User: The target is a thioredoxin-dependent peroxiredoxin from Glycomyces, and the binder is an antibody Fv.

Target: MDTGDTAPAFTLADETGTPRSLDELLESGPVVLFFYPQAMTPGCTAEACHFRDLAADFQAAGATPVGISTDTVDRQAAFAAKHSFGYPLLSDPEGKIAEAFDVRRKLGIVGTKRKTFVIGEGRTVLGAFKSELNMNAHADKALELLKSR

Starting design: VH: DVQLQESGPSLVKPSQTLSLTCSVTGDSITRNNWSWIRKFPGNRLEYMGYVDRNGRTNYNPSLKSRISITRDTSKNQYYLDLNSVTTEDTATYYCANLFRGYWGQGTLVTVSA VL: DIVLTQSPATLSVTPGNSVSLSCRASQSVERFLHWYQQKSHESPRLLIKFKSTLASGIPSRFSGSGSGTDFTLSINSVETEDFGMYFCQQNKSKTVTFGGGTKLEIK

The predicted pose of the binder on its target:
């Protein structure tokens, strides 16, 4: 899944148990969908908090950050409660959406790759960014892309 | 431990407004969704609405012209107002967090002249 | 509104036997189907969330299964404390709905 592709449609529960569809989320503008391996780990926490800390910049760009992992709804709820992210955390416990976005880790490795997609109208992927070690790159590059439009 | 407790009148006259309070302890009403559910005689459950973590509301369309759900985050309470009640609004009213499975004890409200 | 139809309306069982309760949705609710128990004079108690996940503190004799529109709550080896009303509930749509319930009673 890369720039120019059409992202798959999906509906997943967010951290409140509320169904969220990608098409509905896109009604408010571009979606910055960031996959992370596991809630509550230091790397995922740093990444998600950086998205939170940039909330004003994302709002000014008309975009909505959305986190996603294979954690249960309960784990996402605990994660959000601890850090007050202010954006949805989606639960993909069977990894089906991670598979559809081609971000599943290799056989025998649980969780997802750390990858971020900027998705626009018609579910068009406007950009895709991966970094396993630079936790700030995901939000920073997504904002850079959004500002260049 | 999360605890929800309904309070308000047990008797309301037709055409009046039914007003209930849910007091929440052990969790913040600024997290998750906080609902009102009612159970009619005959054991039928009806979702009335919720208020979300941002204070936005979602109402059952069948009640939309008559219902208002509000909150006071400083008291950690949320409220139900149901306007223009009739005897068909007689039910046991619950406040609930459906995702977490937390329910109040329920309060019977009778609408009678 | 998504209508949830539960069957049977009443199910009589001898303790120790196993039962299955049915919930059918008028359209797909995907995995957004949940099960509650309500005993007389008690508040509803969440049993199963997201079709098959046991809620905290629920005994393993309870299980949920199904897909899209057809869902089953199974109780393996019914105990005397299991008698009461059982409701399914969906939140796939913005308007949450409940089924009409199945009464589980002693045979």
């Amino acid at each position: 899944m890369d720039t120019g592709d059409t992202a798959p449609a999906f509906t997943l529960a967010d951290e409140t148990g509320t169904p969220r569809s990608l098409d509905e989320l896109l009604e408010s503008g571009p979606v910055v969908l960031f996959f992370y391996p596991q809630a509550m780990t230091p790397g995922c926490t740093a990444e998600a908090c950086h998205f939170r800390d940039l909330a004003a910049d994302f709002q000014a760009a008309g975009a909505t950050p959305v986190g996603i992992s294979t954690d249960t709804v309960d784990r996402q709820a605990a994660f959000a409660a601890k850090h007050s992210f202010g954006y949805p955390l989606l639960s993909d416990p069977e990894g089906k959406i991670a598979e559809a976005f081609d971000v599943r880790r290799k056989l025998g490795i649980v969780g997802t790759k750390r990858k971020t997609f900027v998705i626009g109208e018609g579910r068009t992927v406007l950009g895709a960014f991966k970094s396993e070690l630079n936790m700030n790159a995901h939000a920073d590059k997504a904002l850079e892309l959004l500002k260049s439009r | 431990d999360v605890q929800l407790q309904e309070s308000g009148p047990s008797l309301v006259k037709p055409s009046q407004t039914l007003s209930l309070t849910c007091s929440v302890t052990g969790d913040s009403i600024t997290r998750n969704n906080w609902s009102w559910i009612r159970k009619f005689p005959g054991n039928r459950l009806e979702y009335m609405g919720y208020v979300d973590r941002n204070g936005r509301t979602n109402y059952n369309p069948s009640l939309k012209s008559r219902i208002s759900i509000t909150r006071d985050t400083s008291k950690n309470q949320y409220y139900l107002d149901l306007n223009s009640v009739t005897t068909e609004d007689t039910a046991t009213y619950y406040c609930a967090n459906l995702f977490r499975g937390y329910w109040g004890q329920g309060t019977l409200v009778t609408v009678s002249a | 509104d998504i209508v949830l139809t539960q069957s049977p309306a009443t199910l009589s069982v001898t303790p120790g036997n196993s039962v299955s309760l049915s919930c059918r949705a008028s359209q797909s609710v995907e995995r957004f189907l949940h099960w509650y128990q309500q005993k007389s004079h008690e508040s509803p108690r969440l049993l199963i969330k997201f079709k098959s996940t046991l809620a905290s503190g629920i005994p393993s004799r309870f299980s949920g299964s199904g897909s899209g529109t057809d869902f089953t709550l199974s109780i393996n080896s019914v105990e005397t404390e299991d008698f009461g009303m059982y409701f399914c509930q969906q939140n796939k749509s913005k308007t949450v709905t409940f089924g009409g319930g199945t009464k589980l009673e002693i045979k």

How does this design sit on the target?

Advisor: Every structure and binding outcome here is predicted by computation, with nothing measured experimentally. Numbering is sequential along each chain. Binder residues are marked heavy or light, and the rest are the target's.

The Fv mainly covers the strands and loop from Thr11 to Pro19. Light Phe32 lies across Thr11, Leu12, Ala13 and Pro19, light Phe50 against Ala13, Gly17 and Val73, and heavy Phe99 against Thr16, Gly17 and Val73. Heavy Asn32 rests on Thr16. Hydrogen bonds join heavy Asn33 to Thr18 and light Asn91 to the Gly17 backbone. Heavy Arg53, light Lys49 and light Lys94 form salt bridges with Glu15, Asp74 and Glu24, respectively.

User: Is heavy p.Arg53Lys + p.Arg100Phe expected to enhance or reduce affinity?

Advisor: It is expected to enhance it, and this mutant becomes the best design so far. In CDR-H2, heavy Lys53 keeps the Glu15 salt bridge without the arginine's closeness to positively charged Arg20. In CDR-H3, heavy Arg100 has no stable partner, whereas phenylalanine grazes Asp74 and Ala77 on a helix. Heavy Asn32 loses its packing on Thr16. Less repulsion or the new helix contact could explain the gain, but the swaps cannot be separated.

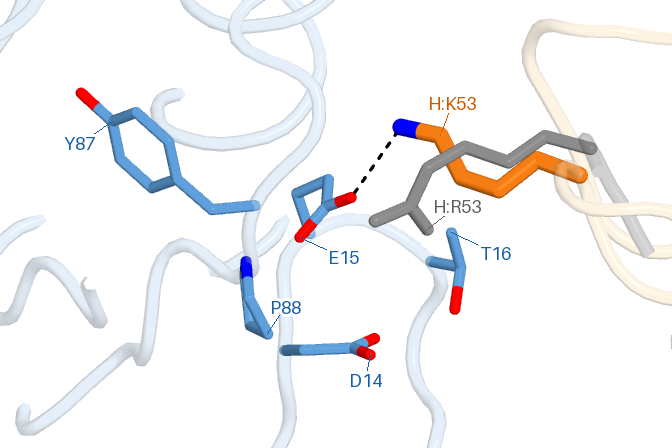
Heavy p.Arg53Lys, with the old side chain gray, the new one orange, and target Asp14, Glu15, Thr16, Tyr87 and Pro88 blue. In every panel, a dashed line is a polar contact in that particular model; some don't hold up in repeat predictions, and the text doesn't count them.

User: How does light p.Phe50Tyr stack up against the best design so far?

Advisor: Far behind it in predicted binding. The CDR-L2 ring still meets Ala13 and Val73 and adds a hydrogen bond to the Gly17 backbone, while light Asn91 gains packing on Pro19. These contacts do not explain the drop, though burying a hydroxyl may cost more than the bond repays.

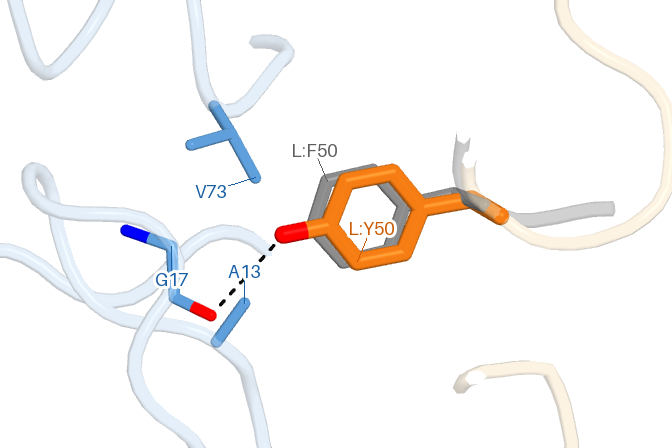
Light p.Phe50Tyr with target Ala13, Gly17 and Val73.

User: How would heavy p.Phe100Tyr change engagement with the target?

Advisor: It is predicted to weaken engagement. Either ring only skims Asp74 and Ala77, so the contacts offer no clear reason.

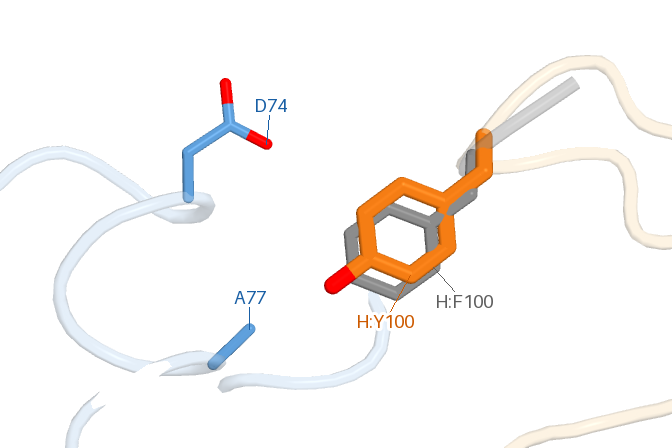
Heavy p.Phe100Tyr beside target Asp74 and Ala77.

User: Is heavy p.Phe99Val tolerated without loss of affinity?

Advisor: Yes, predicted affinity even improves, and the swap is carried forward. The CDR-H3 phenylalanine spans Thr16, Gly17, Val73 and Asp74, while valine sits mainly on Gly17. Neighbouring heavy Phe100 now settles against Val73 and Asp74, suggesting that the smaller side chain gives it room to reach the helix.

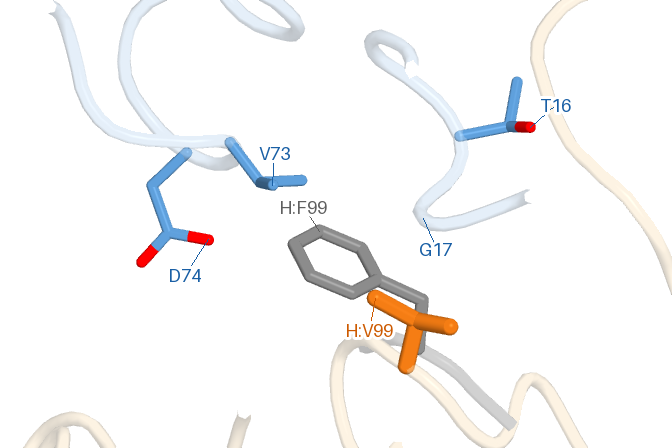
Heavy p.Phe99Val with target Thr16, Gly17, Val73 and Asp74.

User: Should light p.Arg31Gln + p.Lys92Phe raise or lower affinity?

Advisor: It is expected to raise it, making this the best design so far. In CDR-L1, light Gln31 gives up the arginine's salt bridge with Glu94 and brushes Thr11, Leu12 and Ala13. In CDR-L3, light Lys92 only grazes Thr11 and Pro19, but phenylalanine presses against Thr11. Covering the threonine's methyl group may help, though neither swap is tested alone.

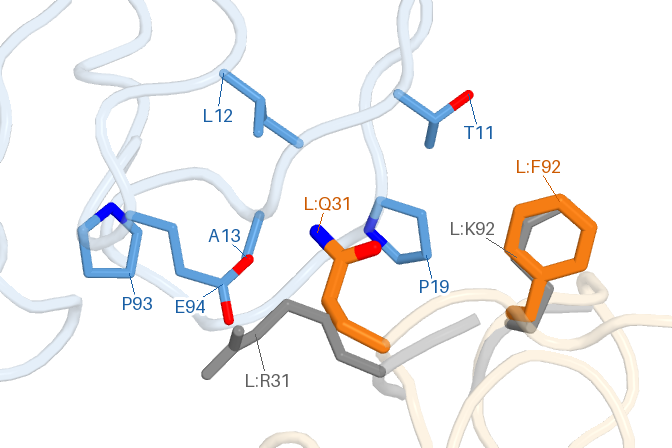
Light p.Arg31Gln + p.Lys92Phe with target Thr11, Leu12, Ala13, Pro19, Pro93 and Glu94.

User: Where does heavy p.Asn33His + light p.Glu30Leu stand against that design?

Advisor: Far behind on predicted binding. Beforehand, heavy Asn33 in CDR-H1 hydrogen-bonds to Thr18, and light Glu30 just reaches Thr11. The mutant cannot be placed reliably, so its contacts are unknown. The bulkier histidine might disrupt that bond, but either swap could be responsible.

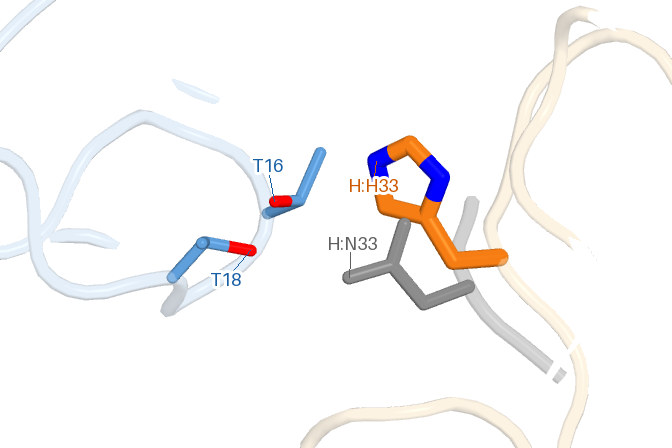
Heavy p.Asn33His, overlaid on the earlier design's pose, with target Thr16 and Thr18.

User: What would light p.Phe32Arg do to engagement?

Advisor: It is predicted to weaken it greatly. The CDR-L1 phenylalanine covers Thr11, Leu12, Ala13 and Pro19, and with arginine no trustworthy arrangement emerges. A flexible, charged side chain probably suits this largely nonpolar patch poorly.

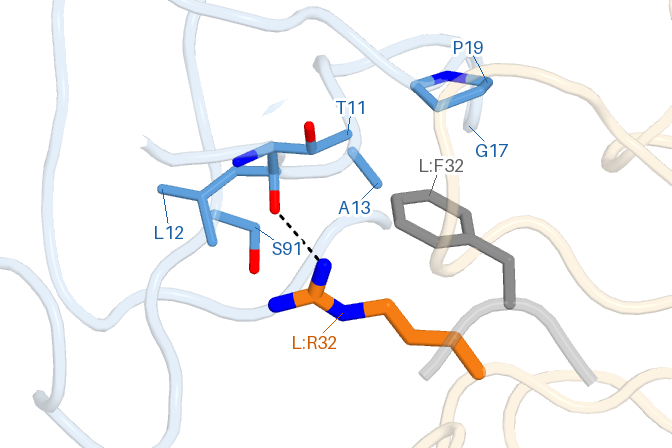
Light p.Phe32Arg with target Thr11, Leu12, Ala13, Gly17, Pro19 and Ser91.

User: Does affinity hold with heavy p.Phe100Met + light p.Phe32Leu?

Advisor: No, the predicted loss is large. Heavy Phe100 lies against Val73, Asp74 and Ala77, whereas methionine merely brushes Asp74. Light Leu32 retains only Ala13 from the ring's patch. Light Gln31 gains packing on Glu94, and light Lys94 a salt bridge with Glu24, but these apparently cannot replace the broad aromatic surfaces.

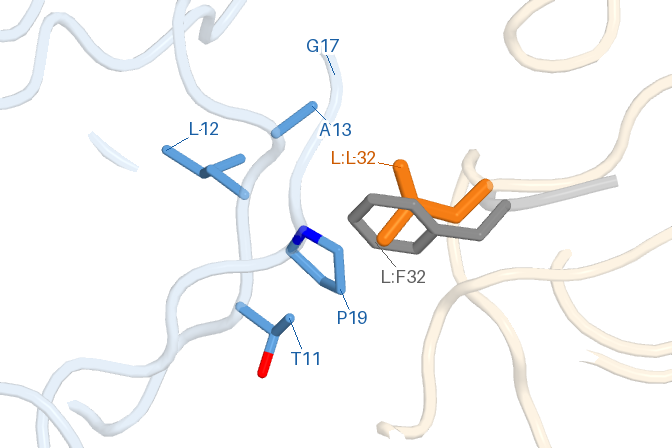
Light p.Phe32Leu with target Thr11, Leu12, Ala13, Gly17 and Pro19.

User: Is light p.Gln31Met + p.Asn91Lys likely to enhance or reduce affinity?

Advisor: It is expected to reduce it sharply. The faint contacts of light position 31 shrink to Ala13. In CDR-L3, light Lys91 loses the asparagine's hydrogen bond to the Gly17 backbone and only skims Pro19. That loss is a plausible cause, since a long lysine is a poor stand-in for a short amide, but the swap is not isolated.

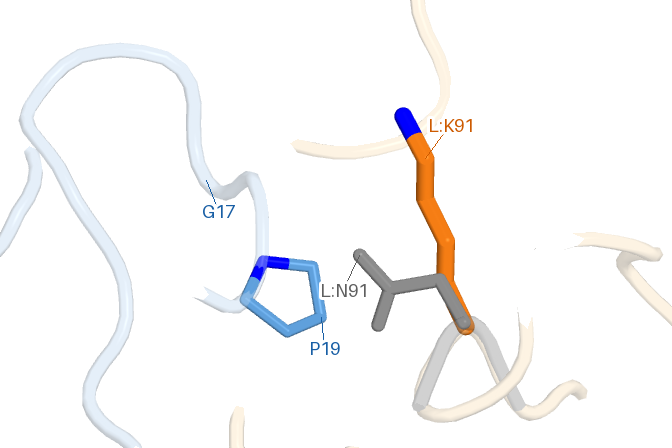
Light p.Asn91Lys beside target Gly17 and Pro19.

User: How does light p.Phe50Tyr + p.Phe92Tyr compare with the best design so far?

Advisor: It falls behind in modelled binding. Light Tyr50 again keeps Ala13 and Val73 and bonds to the Gly17 backbone, and light Tyr92 stays on Thr11. Heavy Phe100, however, loses its packing on Val73, which may contribute. Neither mutant carrying light Tyr50 comes out ahead, despite the extra bond.

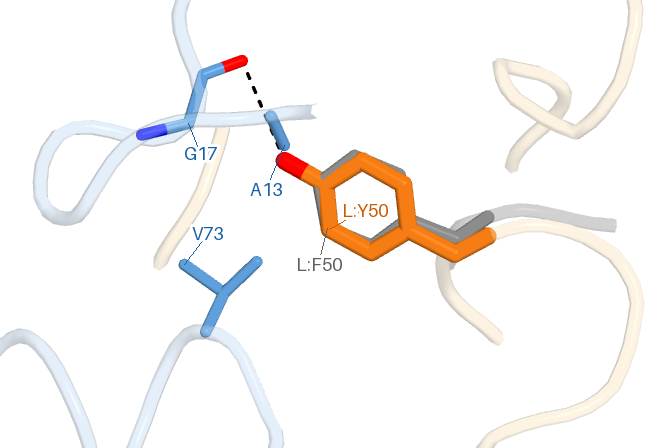
Light p.Phe50Tyr near target Ala13, Gly17 and Val73.

User: How would heavy p.Lys53Gly + light p.Phe32Trp alter engagement?

Advisor: Computed engagement is much weaker. Heavy Gly53 has no side chain to pair with Glu15. Light Trp32 keeps Leu12, Ala13 and Pro19 but trades Thr11 for Thr18. Light Phe92 also loses its hold on Thr11, and light Lys51 its salt bridge with Glu94. Both the missing charge and the larger ring may matter.

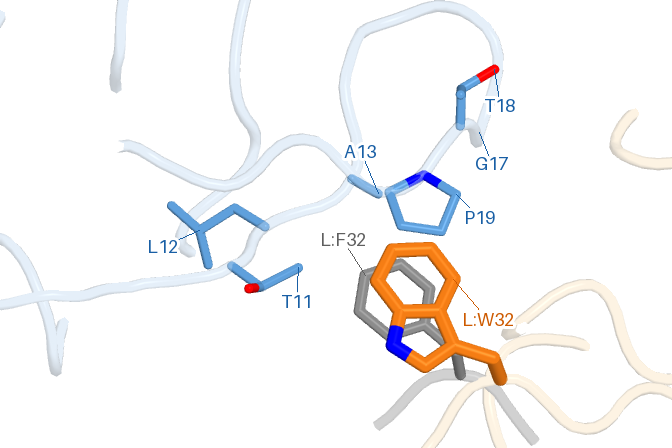
Light p.Phe32Trp with target Thr11, Leu12, Ala13, Gly17, Thr18 and Pro19.

User: Is heavy p.Arg31His + light p.Phe92Ile tolerated?

Advisor: Yes, with predicted affinity about unchanged, though the swaps are not carried forward. In CDR-H1, heavy Arg31 grazes Thr16, whereas histidine rests on Ala81. Light Ile92 exchanges the ring's packing for glancing contact with Thr11 and Pro19, and the bridge from light Lys51 to Glu94 goes. Gains and losses may cancel.

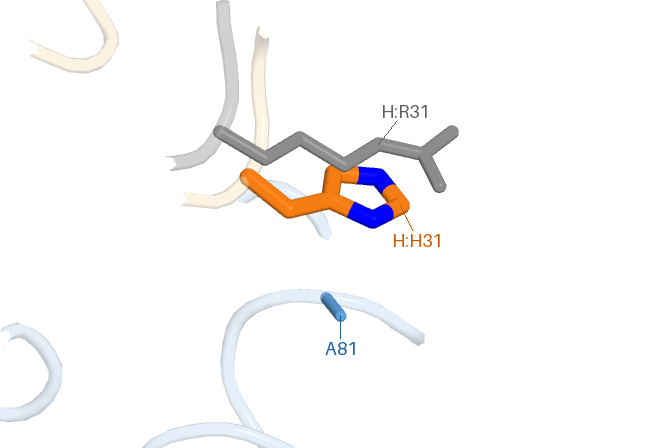
Heavy p.Arg31His beside target Ala81.

User: Would heavy p.Asn32Glu + p.Phe100Tyr be affinity-enhancing or affinity-reducing?

Advisor: It is expected to be reducing. Heavy position 32 shifts from brushing Thr16 to brushing Glu15 and Ala77, bringing an acid near an acid. Heavy Tyr100 stays against Asp74 but no longer packs with Val73 or Ala77. Tyrosine there is also unfavorable alone, so it probably contributes.

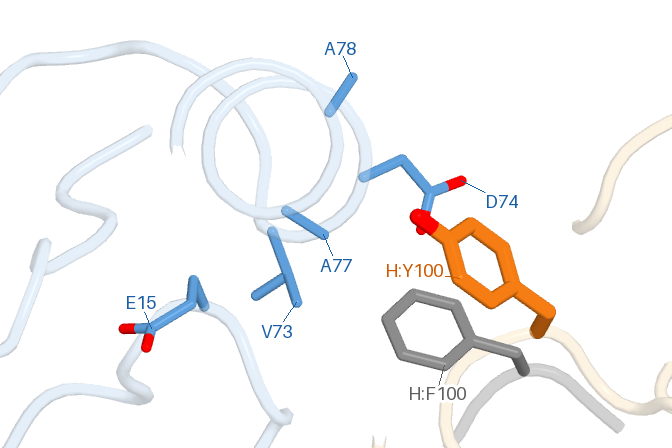
Heavy p.Phe100Tyr with target Glu15, Val73, Asp74, Ala77 and Ala78.

User: How does light p.Glu30Phe + p.Phe32Gly fare against the best design so far?

Advisor: Its predicted binding trails far behind. No dependable placement is found, so the new contacts are unknown. Glycine removes the ring covering Thr11, Leu12, Ala13 and Pro19, and a ring at light position 30, where glutamate hardly reaches Thr11, apparently cannot compensate.

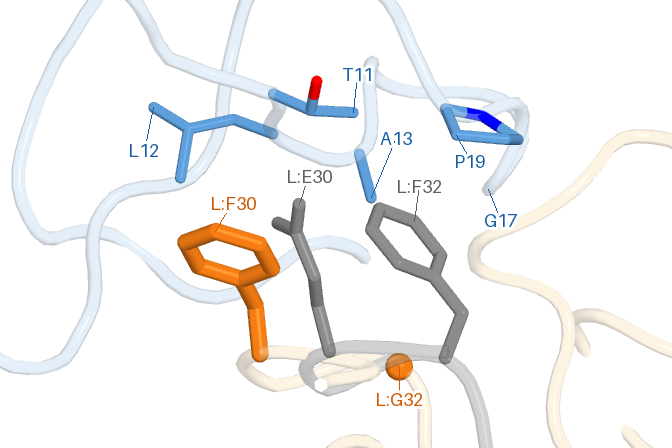
Light p.Glu30Phe + p.Phe32Gly with target Thr11, Leu12, Ala13, Gly17 and Pro19.

User: How would light p.Phe32Tyr affect engagement?

Advisor: It is predicted to weaken it greatly. Tyrosine keeps Leu12, Ala13 and Pro19 and hydrogen-bonds to the Ala13 backbone, but loses packing on Thr11. Heavy Asn33 gains a bond to Thr16, and light Asn91 packing on Pro19. The contacts hardly explain so large a drop, though the hydroxyl may be costly to bury or may displace the ring.

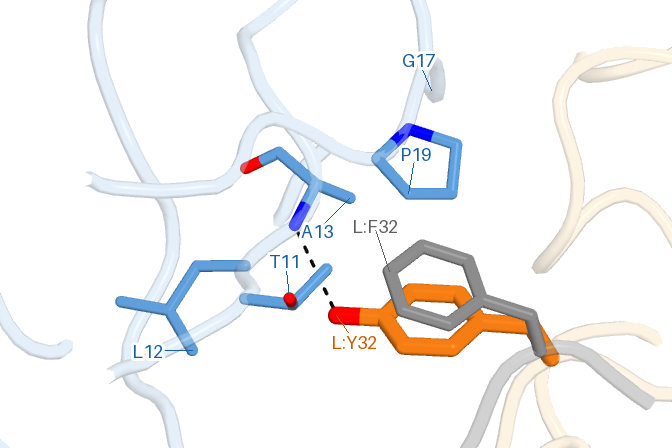
Light p.Phe32Tyr with target Thr11, Leu12, Ala13, Gly17 and Pro19.

User: Which design is best overall?

Advisor: The one carrying heavy p.Arg53Lys + p.Phe99Val + p.Arg100Phe and light p.Arg31Gln + p.Lys92Phe. Its predicted binding is far better than the starting design's, and its interface is modelled with confidence.

Final design: VH: DVQLQESGPSLVKPSQTLSLTCSVTGDSITRNNWSWIRKFPGNRLEYMGYVDKNGRTNYNPSLKSRISITRDTSKNQYYLDLNSVTTEDTATYYCANLVFGYWGQGTLVTVSA VL: DIVLTQSPATLSVTPGNSVSLSCRASQSVEQFLHWYQQKSHESPRLLIKFKSTLASGIPSRFSGSGSGTDFTLSINSVETEDFGMYFCQQNFSKTVTFGGGTKLEIK

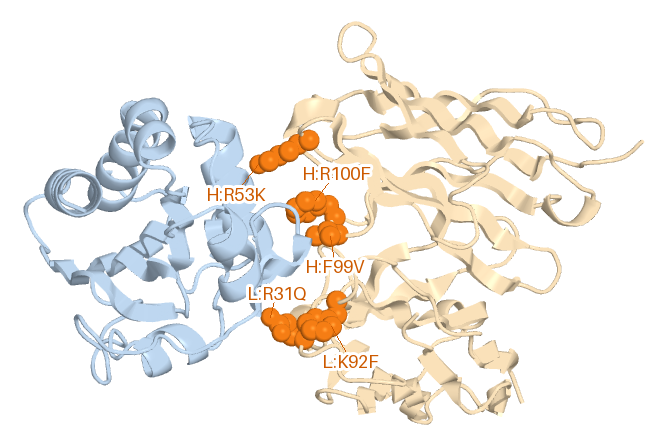
The whole final complex, with the target pale blue, the binder pale orange, and side chains that differ from the start as orange spheres.

User: What does this target want from a binder?

Advisor: The predictions favor phenylalanine at light 32 over Thr11, Leu12, Ala13 and Pro19, at light 50 against Ala13 and Val73, and at heavy 100 along Val73, Asp74 and Ala77. They prefer a compact valine at heavy 99, by Thr16 and Gly17. Light Phe92 covers Thr11, though that position seems less strict.

Around this core, the favored design keeps short amides at heavy 33 and light 91, bonding to Thr18 and the Gly17 backbone. Lysines at heavy 53, light 49 and light 51 pair with Glu15, Asp74 and Glu94, although light Lys51 also sits near like-charged Lys96.

The predictions argue against replacing light Phe32 or putting tyrosine at light 50 or heavy 100, even where a hydrogen bond is gained. Less firmly, because the evidence comes from paired swaps, they discourage giving up the asparagine hydrogen bonds or the Glu15 salt bridge.